User: The target is the signal recognition particle 19 kDa protein from the TACK group.

Target sequence: MRKLDKFIIWPVYFDINKTRKEGRRVPKNLAVVSPKILEVKEAADKLGLENEVNLEAHFPKMPWAKMGMLMVEKRESKEELIQDLARHLQKIKSQQAAQLAKR

Starting minibinder: HEEEEKEKKIMKLYLLIMEFKDFIKKSKKNSKDSKEDVEEYYKSIFGILKMAKNMPFSEVKSYLIQNYNFLSKLFEDLKAAQ

Co-folded model of the target and the binder:
């Protein structure tokens, strides 16, 4: 009964400008520019996944960089979750870019 | 007084993360992914503690308080899931 019931997701998992050694967990064709924690939360919400955010969390490999973290309910494997989040995050970023271009 | 308050908050967070670590380690049903996630979280918290020792309290107060509150909530939720 003493187990973590959620996966921990860091925005750096999806960052096209980071190497896998630096924390990226998806191939570049699933990555985005400058992923933000609240965008990752939006992706989880669109997937209907229960989640909790810690805005003050620091990624271990970048301890001075506050990027936040998201805890997401376990429904699939962590790798499947990451890929699903990545696809939705790309849609969110694409919609943001299209909106800014119309200004 | 500020340095004394900083040291108290550092000690509180340290003791809480150590208690949490022991609680999780005794679980026999954690997956590899869950153990990896917890290890990353430990490193995140210890990084904050190391940072706080070398910085003025005014600059780290929020980090110490917010991470203590988040960890405390998480730990209570895990204990209640029994």
């Amino acid at each position: 009964m003493r187990k973590l019931d959620k996966f921990i997701i860091w925005p750096v998992y999806f960052d096209i400008n980071k190497t896998r050694k630096e924390g990226r967990r998806v191939p570049k064709n699933l990555a985005v520019v400058s992923p933000k924690i609240l965008e990752v939360k939006e992706a989880a919400d669109k997937l209907g996944l229960e989640n909790e955010v810690n805005l003050e969390a620091h990624f271990p490999k970048m301890p001075w960089a506050k990027m936040g973290m998201l805890m997401v309910e376990k429904r699939e494997s962590k790798e499947e979750l990451i890929q699903d989040l990545a696809r939705h995050l790309q849609k969110i970023k694409s919609q943001q870019a299209a909106q800014l271009a119309k200004r | 007084h500020e340095e004394e308050e900083k040291e108290k908050k550092i000690m509180k967070l340290y003791l809480l993360i150590m208690e949490f670590k022991d609680f999780i380690k005794k679980s026999k049903k954690n997956s590899k992914d869950s153990k990896e996630d917890v290890e990353e979280y430990y490193k995140s918290i210890f990084g904050i503690l190391k940072m706080a020792k070398n910085m003025p309290f005014s600059e780290v107060k929020s980090y110490l308080i917010q991470n203590y509150n988040f960890l405390s909530k998480l730990f209570e939720d895990l204990k209640a899931a029994q």

All structures and binding outcomes here are computed predictions, not measurements.

Gain, loss or no change from F70G with D77L, both in the binder's third helix?

Expert: The starting design has no reliable placement on the target, so its Phe70 and Asp77 have no assignable partners. The prediction is a loss. The mutant cannot be placed either, leaving no contacts to explain why. The start remains the baseline.

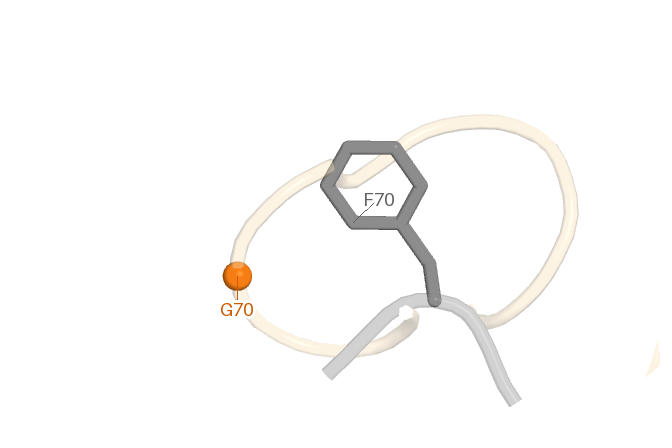
F70G, with the old binder laid onto the new pose and no target residue near enough to draw; close-ups show old side chains gray, new ones orange and target residues blue. Here and below, any dashes link polar atoms that lie close in one sampled model; the description keeps to bonds found in a majority of the models.

User: Would you expect K43M, in helix 2, to help this binder engage the target?

Expert: The contacts of binder Lys43 are likewise unknown, and no, the substitution should hinder engagement. The binding mode stays uncertain, as does the reason for the loss.

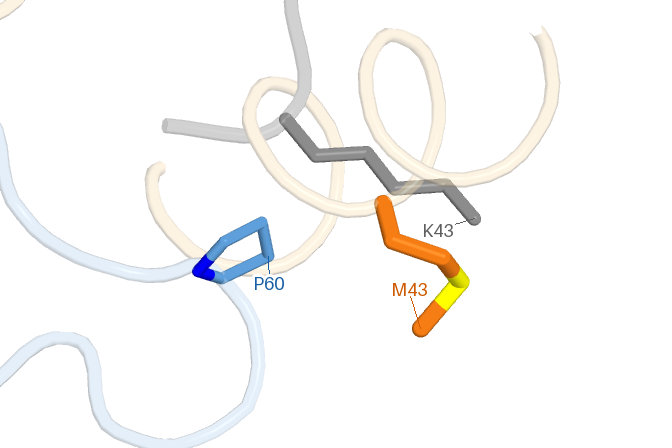
K43M beside target Pro60.

User: Where does the mutant with F23E in helix 1 and I48Y in helix 2 land relative to the baseline?

Expert: Neither old residue has a defined partner. The mutant is predicted to land far above the baseline and replaces it. A credible complex appears: binder Glu23 forms a salt bridge with target Arg2, and binder Tyr48 rests against target His58. Either charge pairing or ring packing could be responsible.

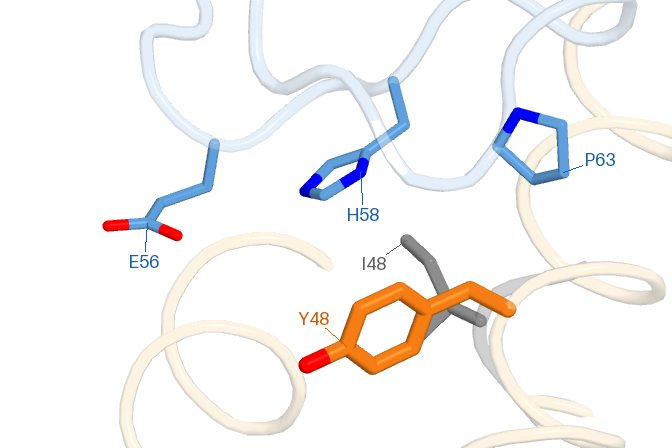
I48Y with target Glu56, His58 and Pro63.

User: Gain, loss or no change from E23F, which reverts the residue paired with target Arg2?

Expert: Essentially no predicted change, so the baseline keeps Glu23. Binder Phe23 finds no lasting partner, suggesting the salt bridge is dispensable. Since this mutant is simply the start plus I48Y, the tyrosine appears to account for the earlier gain.

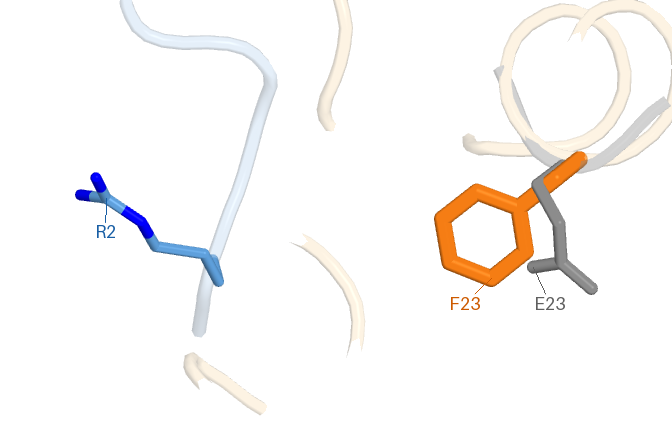
E23F beside target Arg2.

User: In helix 3, binder Asn67 hydrogen-bonds to target Asn54 and the Glu56 backbone, while binder Phe70 lies against target Asn54, Met69 and Met71. Would you expect N67V with F70W to help?

Expert: No, they should hinder engagement severely, and the complex is no longer reliably modelled. Valine cannot make those side-chain hydrogen bonds, and tryptophan may be too bulky, but their effects cannot be separated.

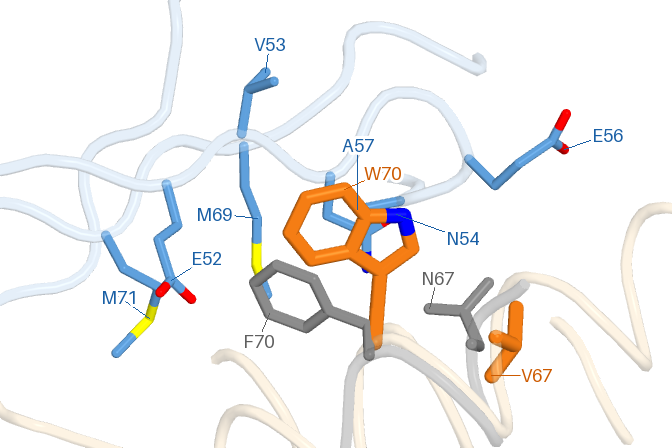
F70W and N67V laid onto the earlier design's pose, near target Asn54, Glu56, Met69 and Met71.

User: Binder Lys35, in helix 2, has no consistent target contact. Where does K35M land?

Expert: Below the baseline, by prediction. The methionine only grazes target Leu4. Although binder Phe70 gains contact with target Glu52, interactions with target Arg2 and Lys3 disappear. These shifts offer no firm explanation.

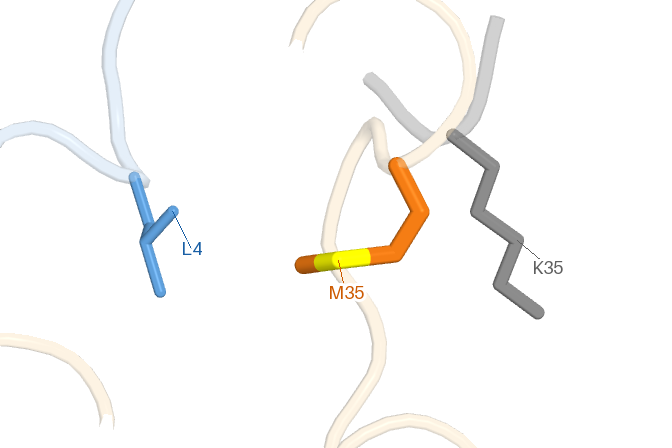
K35M beside target Leu4.

User: Binder Glu23 pairs with target Arg2, and binder Leu74 in helix 3 touches target Met71. Gain, loss or no change from E23Q with L74Y?

Expert: No appreciable change is predicted, and neither is kept. The glutamine meets target Met1, while the tyrosine retains target Met71, reaches Leu4 and hydrogen-bonds to Asp5. Lost interactions with target Arg2 and Phe7 may offset these additions.

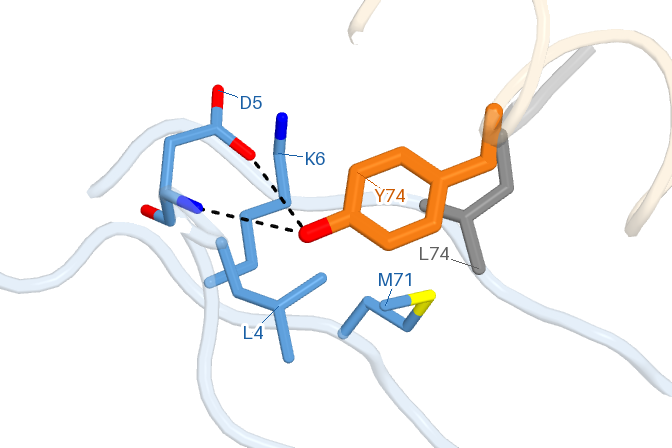
L74Y among target Leu4, Asp5, Lys6 and Met71.

User: Binder Ser31, in the loop after helix 1, brushes target Lys74. Binder Ser44, in helix 2, touches target Pro60 and hydrogen-bonds to the His58 backbone. Should S31W with S44H help engagement?

Expert: No, they should hinder it greatly. No dependable binding arrangement remains. Both replace a small serine with a large ring, so crowding at either site is plausible.

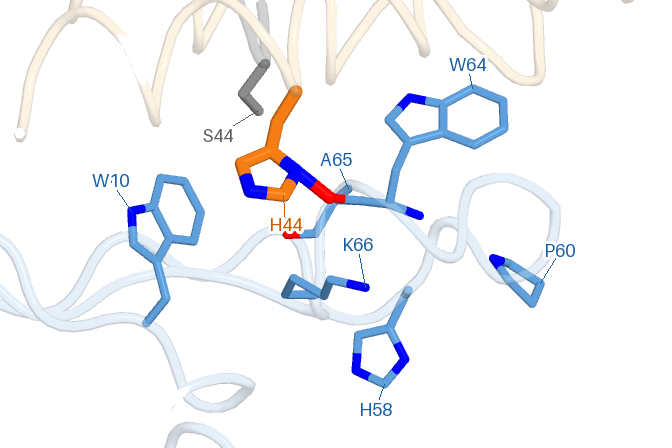
S44H near target Trp10, His58, Pro60 and Trp64.

User: The binder's loop residue Asn30 touches target Lys3 and hydrogen-bonds to the backbone at Arg2 and Leu4. Binder Val38, in helix 2, just reaches that leucine. Where does N30I with V38Y land?

Expert: Above the baseline in the predictions, so both carry forward. The isoleucine sits against target Leu4, while the tyrosine hydrogen-bonds to that residue's backbone and touches target Met71. The binder shifts, giving up interactions with target Arg2 and Lys3 as its Ser31 gains hydrogen bonds to target Asp5 and Lys74. This seating may fit better, though neither substitution can be credited alone.

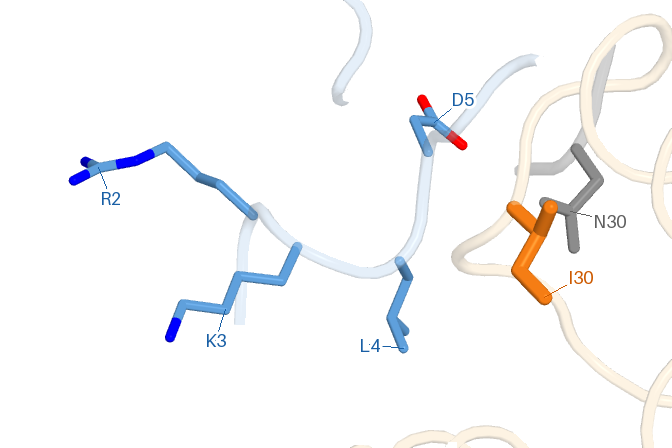
N30I with target Arg2, Lys3, Leu4 and Asp5.

User: Binder Ser34 in helix 2 touches target Asp5 and hydrogen-bonds to the Lys6 backbone. Binder Tyr63 in helix 3 lies against target Glu56 and His58. Gain, loss or no change from S34R with Y63H?

Expert: A predicted loss. The arginine still touches target Asp5 but lacks the backbone bond, and the histidine keeps only target His58. Binder Ile30 and Ser31 also lose their hold on target Leu4 and Asp5, respectively. Together these losses probably outweigh the contacts gained elsewhere.

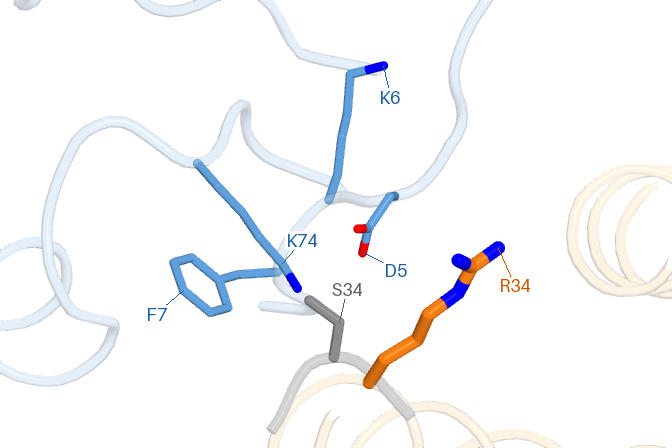
S34R near target Asp5, Lys6, Phe7 and Lys74.

User: Binder Asp77, in helix 3, skims target Leu4 and Lys6. Would you expect D77E to help?

Expert: Yes, it should help, and it joins the baseline. Glutamate forms a salt bridge with target Lys6, probably because its extra methylene supplies the reach. Binder Tyr38 trades contact with target Met71 for that lysine, and binder Leu78 meets target Leu4. The benefits apparently outweigh placing the glutamate near negatively charged target Glu52.

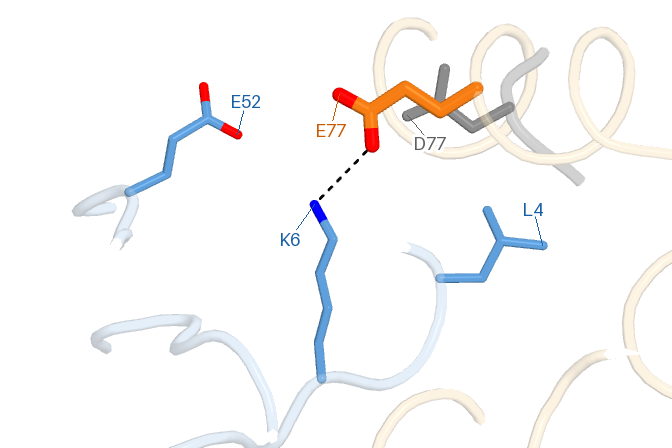
D77E with target Leu4, Lys6 and Glu52.

User: Where does S34I land, replacing the serine that touches target Asp5 and bonds to the Lys6 backbone?

Expert: Far below the baseline, as computed. Isoleucine touches target Asp5, Lys6 and Phe7, but the backbone bond is gone. Binder Ser31 also loses its bonds to target Asp5, and binder Asp37 its packing against target Lys78. As with arginine, a larger side chain seems to disrupt a polar network that serine fits.

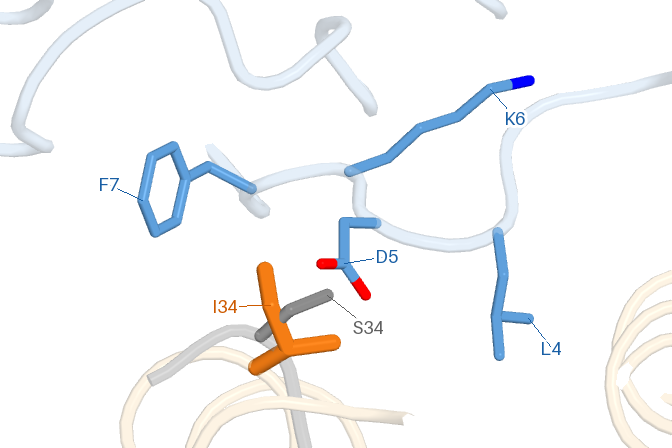
S34I among target Leu4, Asp5, Lys6 and Phe7.

User: Binder Asp33 in helix 2 touches target Phe7 and forms a salt bridge with target Lys74. Binder Ser62 in helix 3 hydrogen-bonds to target Glu56. Gain, loss or no change from D33F with S62H?

Expert: A large predicted loss. The binder can no longer be placed with confidence. Removing the charge pair, disturbing the hydrogen bond or adding bulk could each contribute.

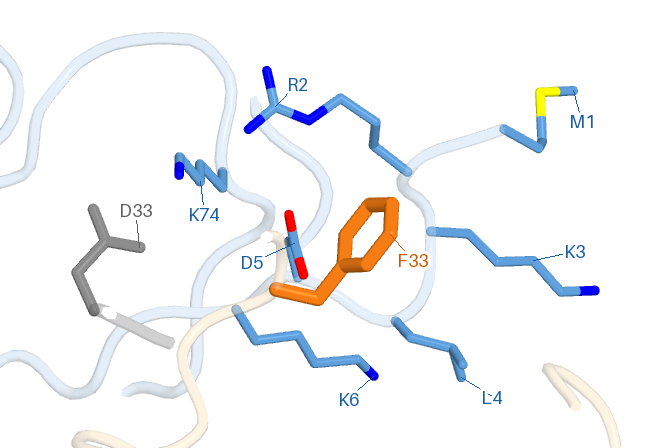
D33F laid onto the earlier design's pose, near target Met1 through Lys6 and Lys74.

User: Binder Phe70 now covers target Glu52, Asn54, Met69 and Met71, and binder Glu77 pairs with target Lys6. Would you expect F70I with E77T to help?

Expert: No, engagement should suffer badly. Isoleucine retains only target Asn54, and threonine merely brushes target Lys3 and Leu4. The salt bridge from binder Asp33 to target Lys74 also disappears. Losing both aromatic coverage and charge pairing is a likely cause, with each substitution's share unknown.

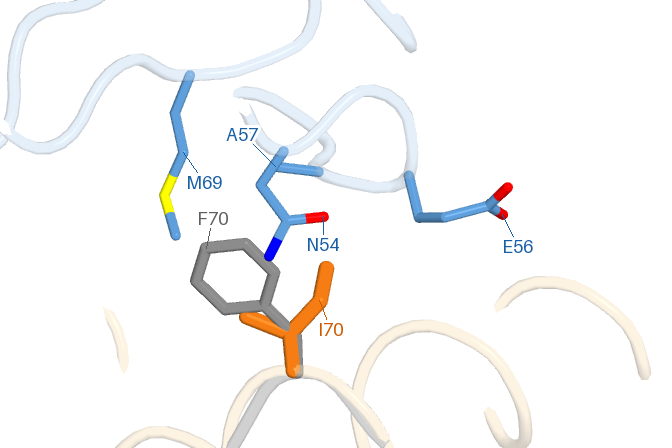
F70I, with the old binder laid onto the new pose, near target Asn54, Glu56, Ala57 and Met69.

User: Binder Met51 in helix 2 touches target Pro63, and binder Lys73 in helix 3 lies against target Glu52 in a salt bridge. Where does M51L with K73R land?

Expert: On par in the predictions, leaving the baseline unchanged. Leucine keeps the proline contact and arginine keeps the salt bridge, so these conservative substitutions appear to do the same jobs.

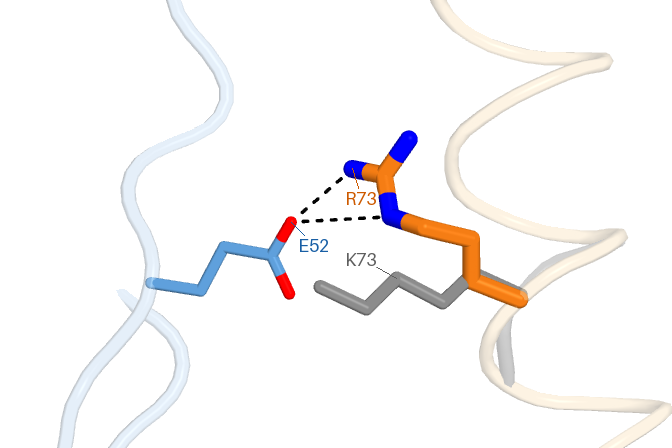
K73R beside target Glu52.

User: Binder Glu23 now has no persistent partner, while binder Met51 touches target Pro63. Gain, loss or no change from E23F with M51Y?

Expert: A predicted gain, and both are kept. Binder Tyr51 spans target Pro63 and Trp64, whereas binder Phe23 makes no lasting contact. Elsewhere, binder Tyr38 adds a hydrogen bond to the target's Lys6 backbone, and some packing against target Ile8 and Met71 is lost. The broader ring at position 51 is the likelier cause, since E23F was neutral earlier, but M51Y is not tested alone.

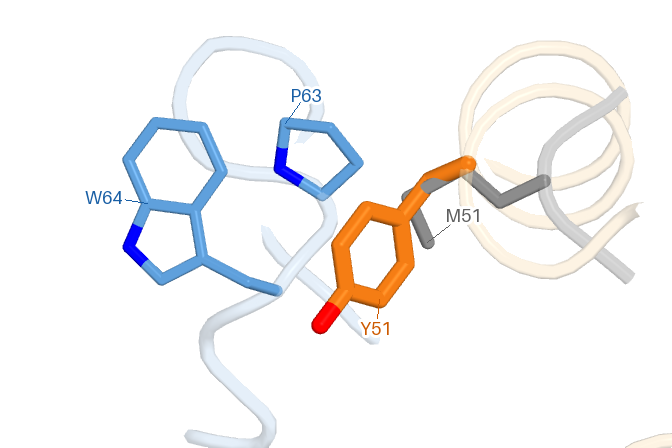
M51Y with target Pro63 and Trp64.

User: Which design is best overall?

Expert: That mutant, which is predicted to bind far better than the start. It carries N30I, V38Y, I48Y, M51Y and D77E, with position 23 back to phenylalanine.

Its sequence: HEEEEKEKKIMKLYLLIMEFKDFIKKSKKISKDSKEDYEEYYKSIFGYLKYAKNMPFSEVKSYLIQNYNFLSKLFEELKAAQ

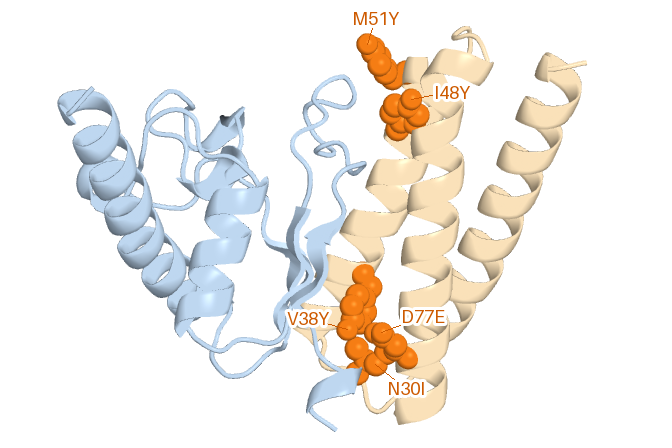
The whole final complex, with the target pale blue, the binder pale orange and side chains that differ from the start as orange spheres.

User: What does this target want from a binder?

Expert: The predictions favor an interface carried by helices 2 and 3 and the loop before helix 2. Aromatic side chains suit several patches: binder Tyr48 against target His58 has the clearest support, followed by binder Tyr51 against target Pro63 and Trp64, and binder Phe70 over target Met69 and Met71. Binder Ile30 and Tyr38 are favored as a pair around target Leu4.

The target's lysines favor acidic partners with enough reach, notably binder Glu77 for target Lys6. Binder Asp33 and Asp37 likewise pair with target Lys74 and Lys78 in the model, while either lysine or arginine at binder position 73 complements target Glu52.

The predictions also favor keeping compact hydrogen-bonding residues on the binder, especially Ser34 and, on evidence from paired substitutions, Ser31, Ser44, Ser62 and Asn67. They argue against bulky or hydrophobic replacements at these sites, even when the new side chain touches more of the target.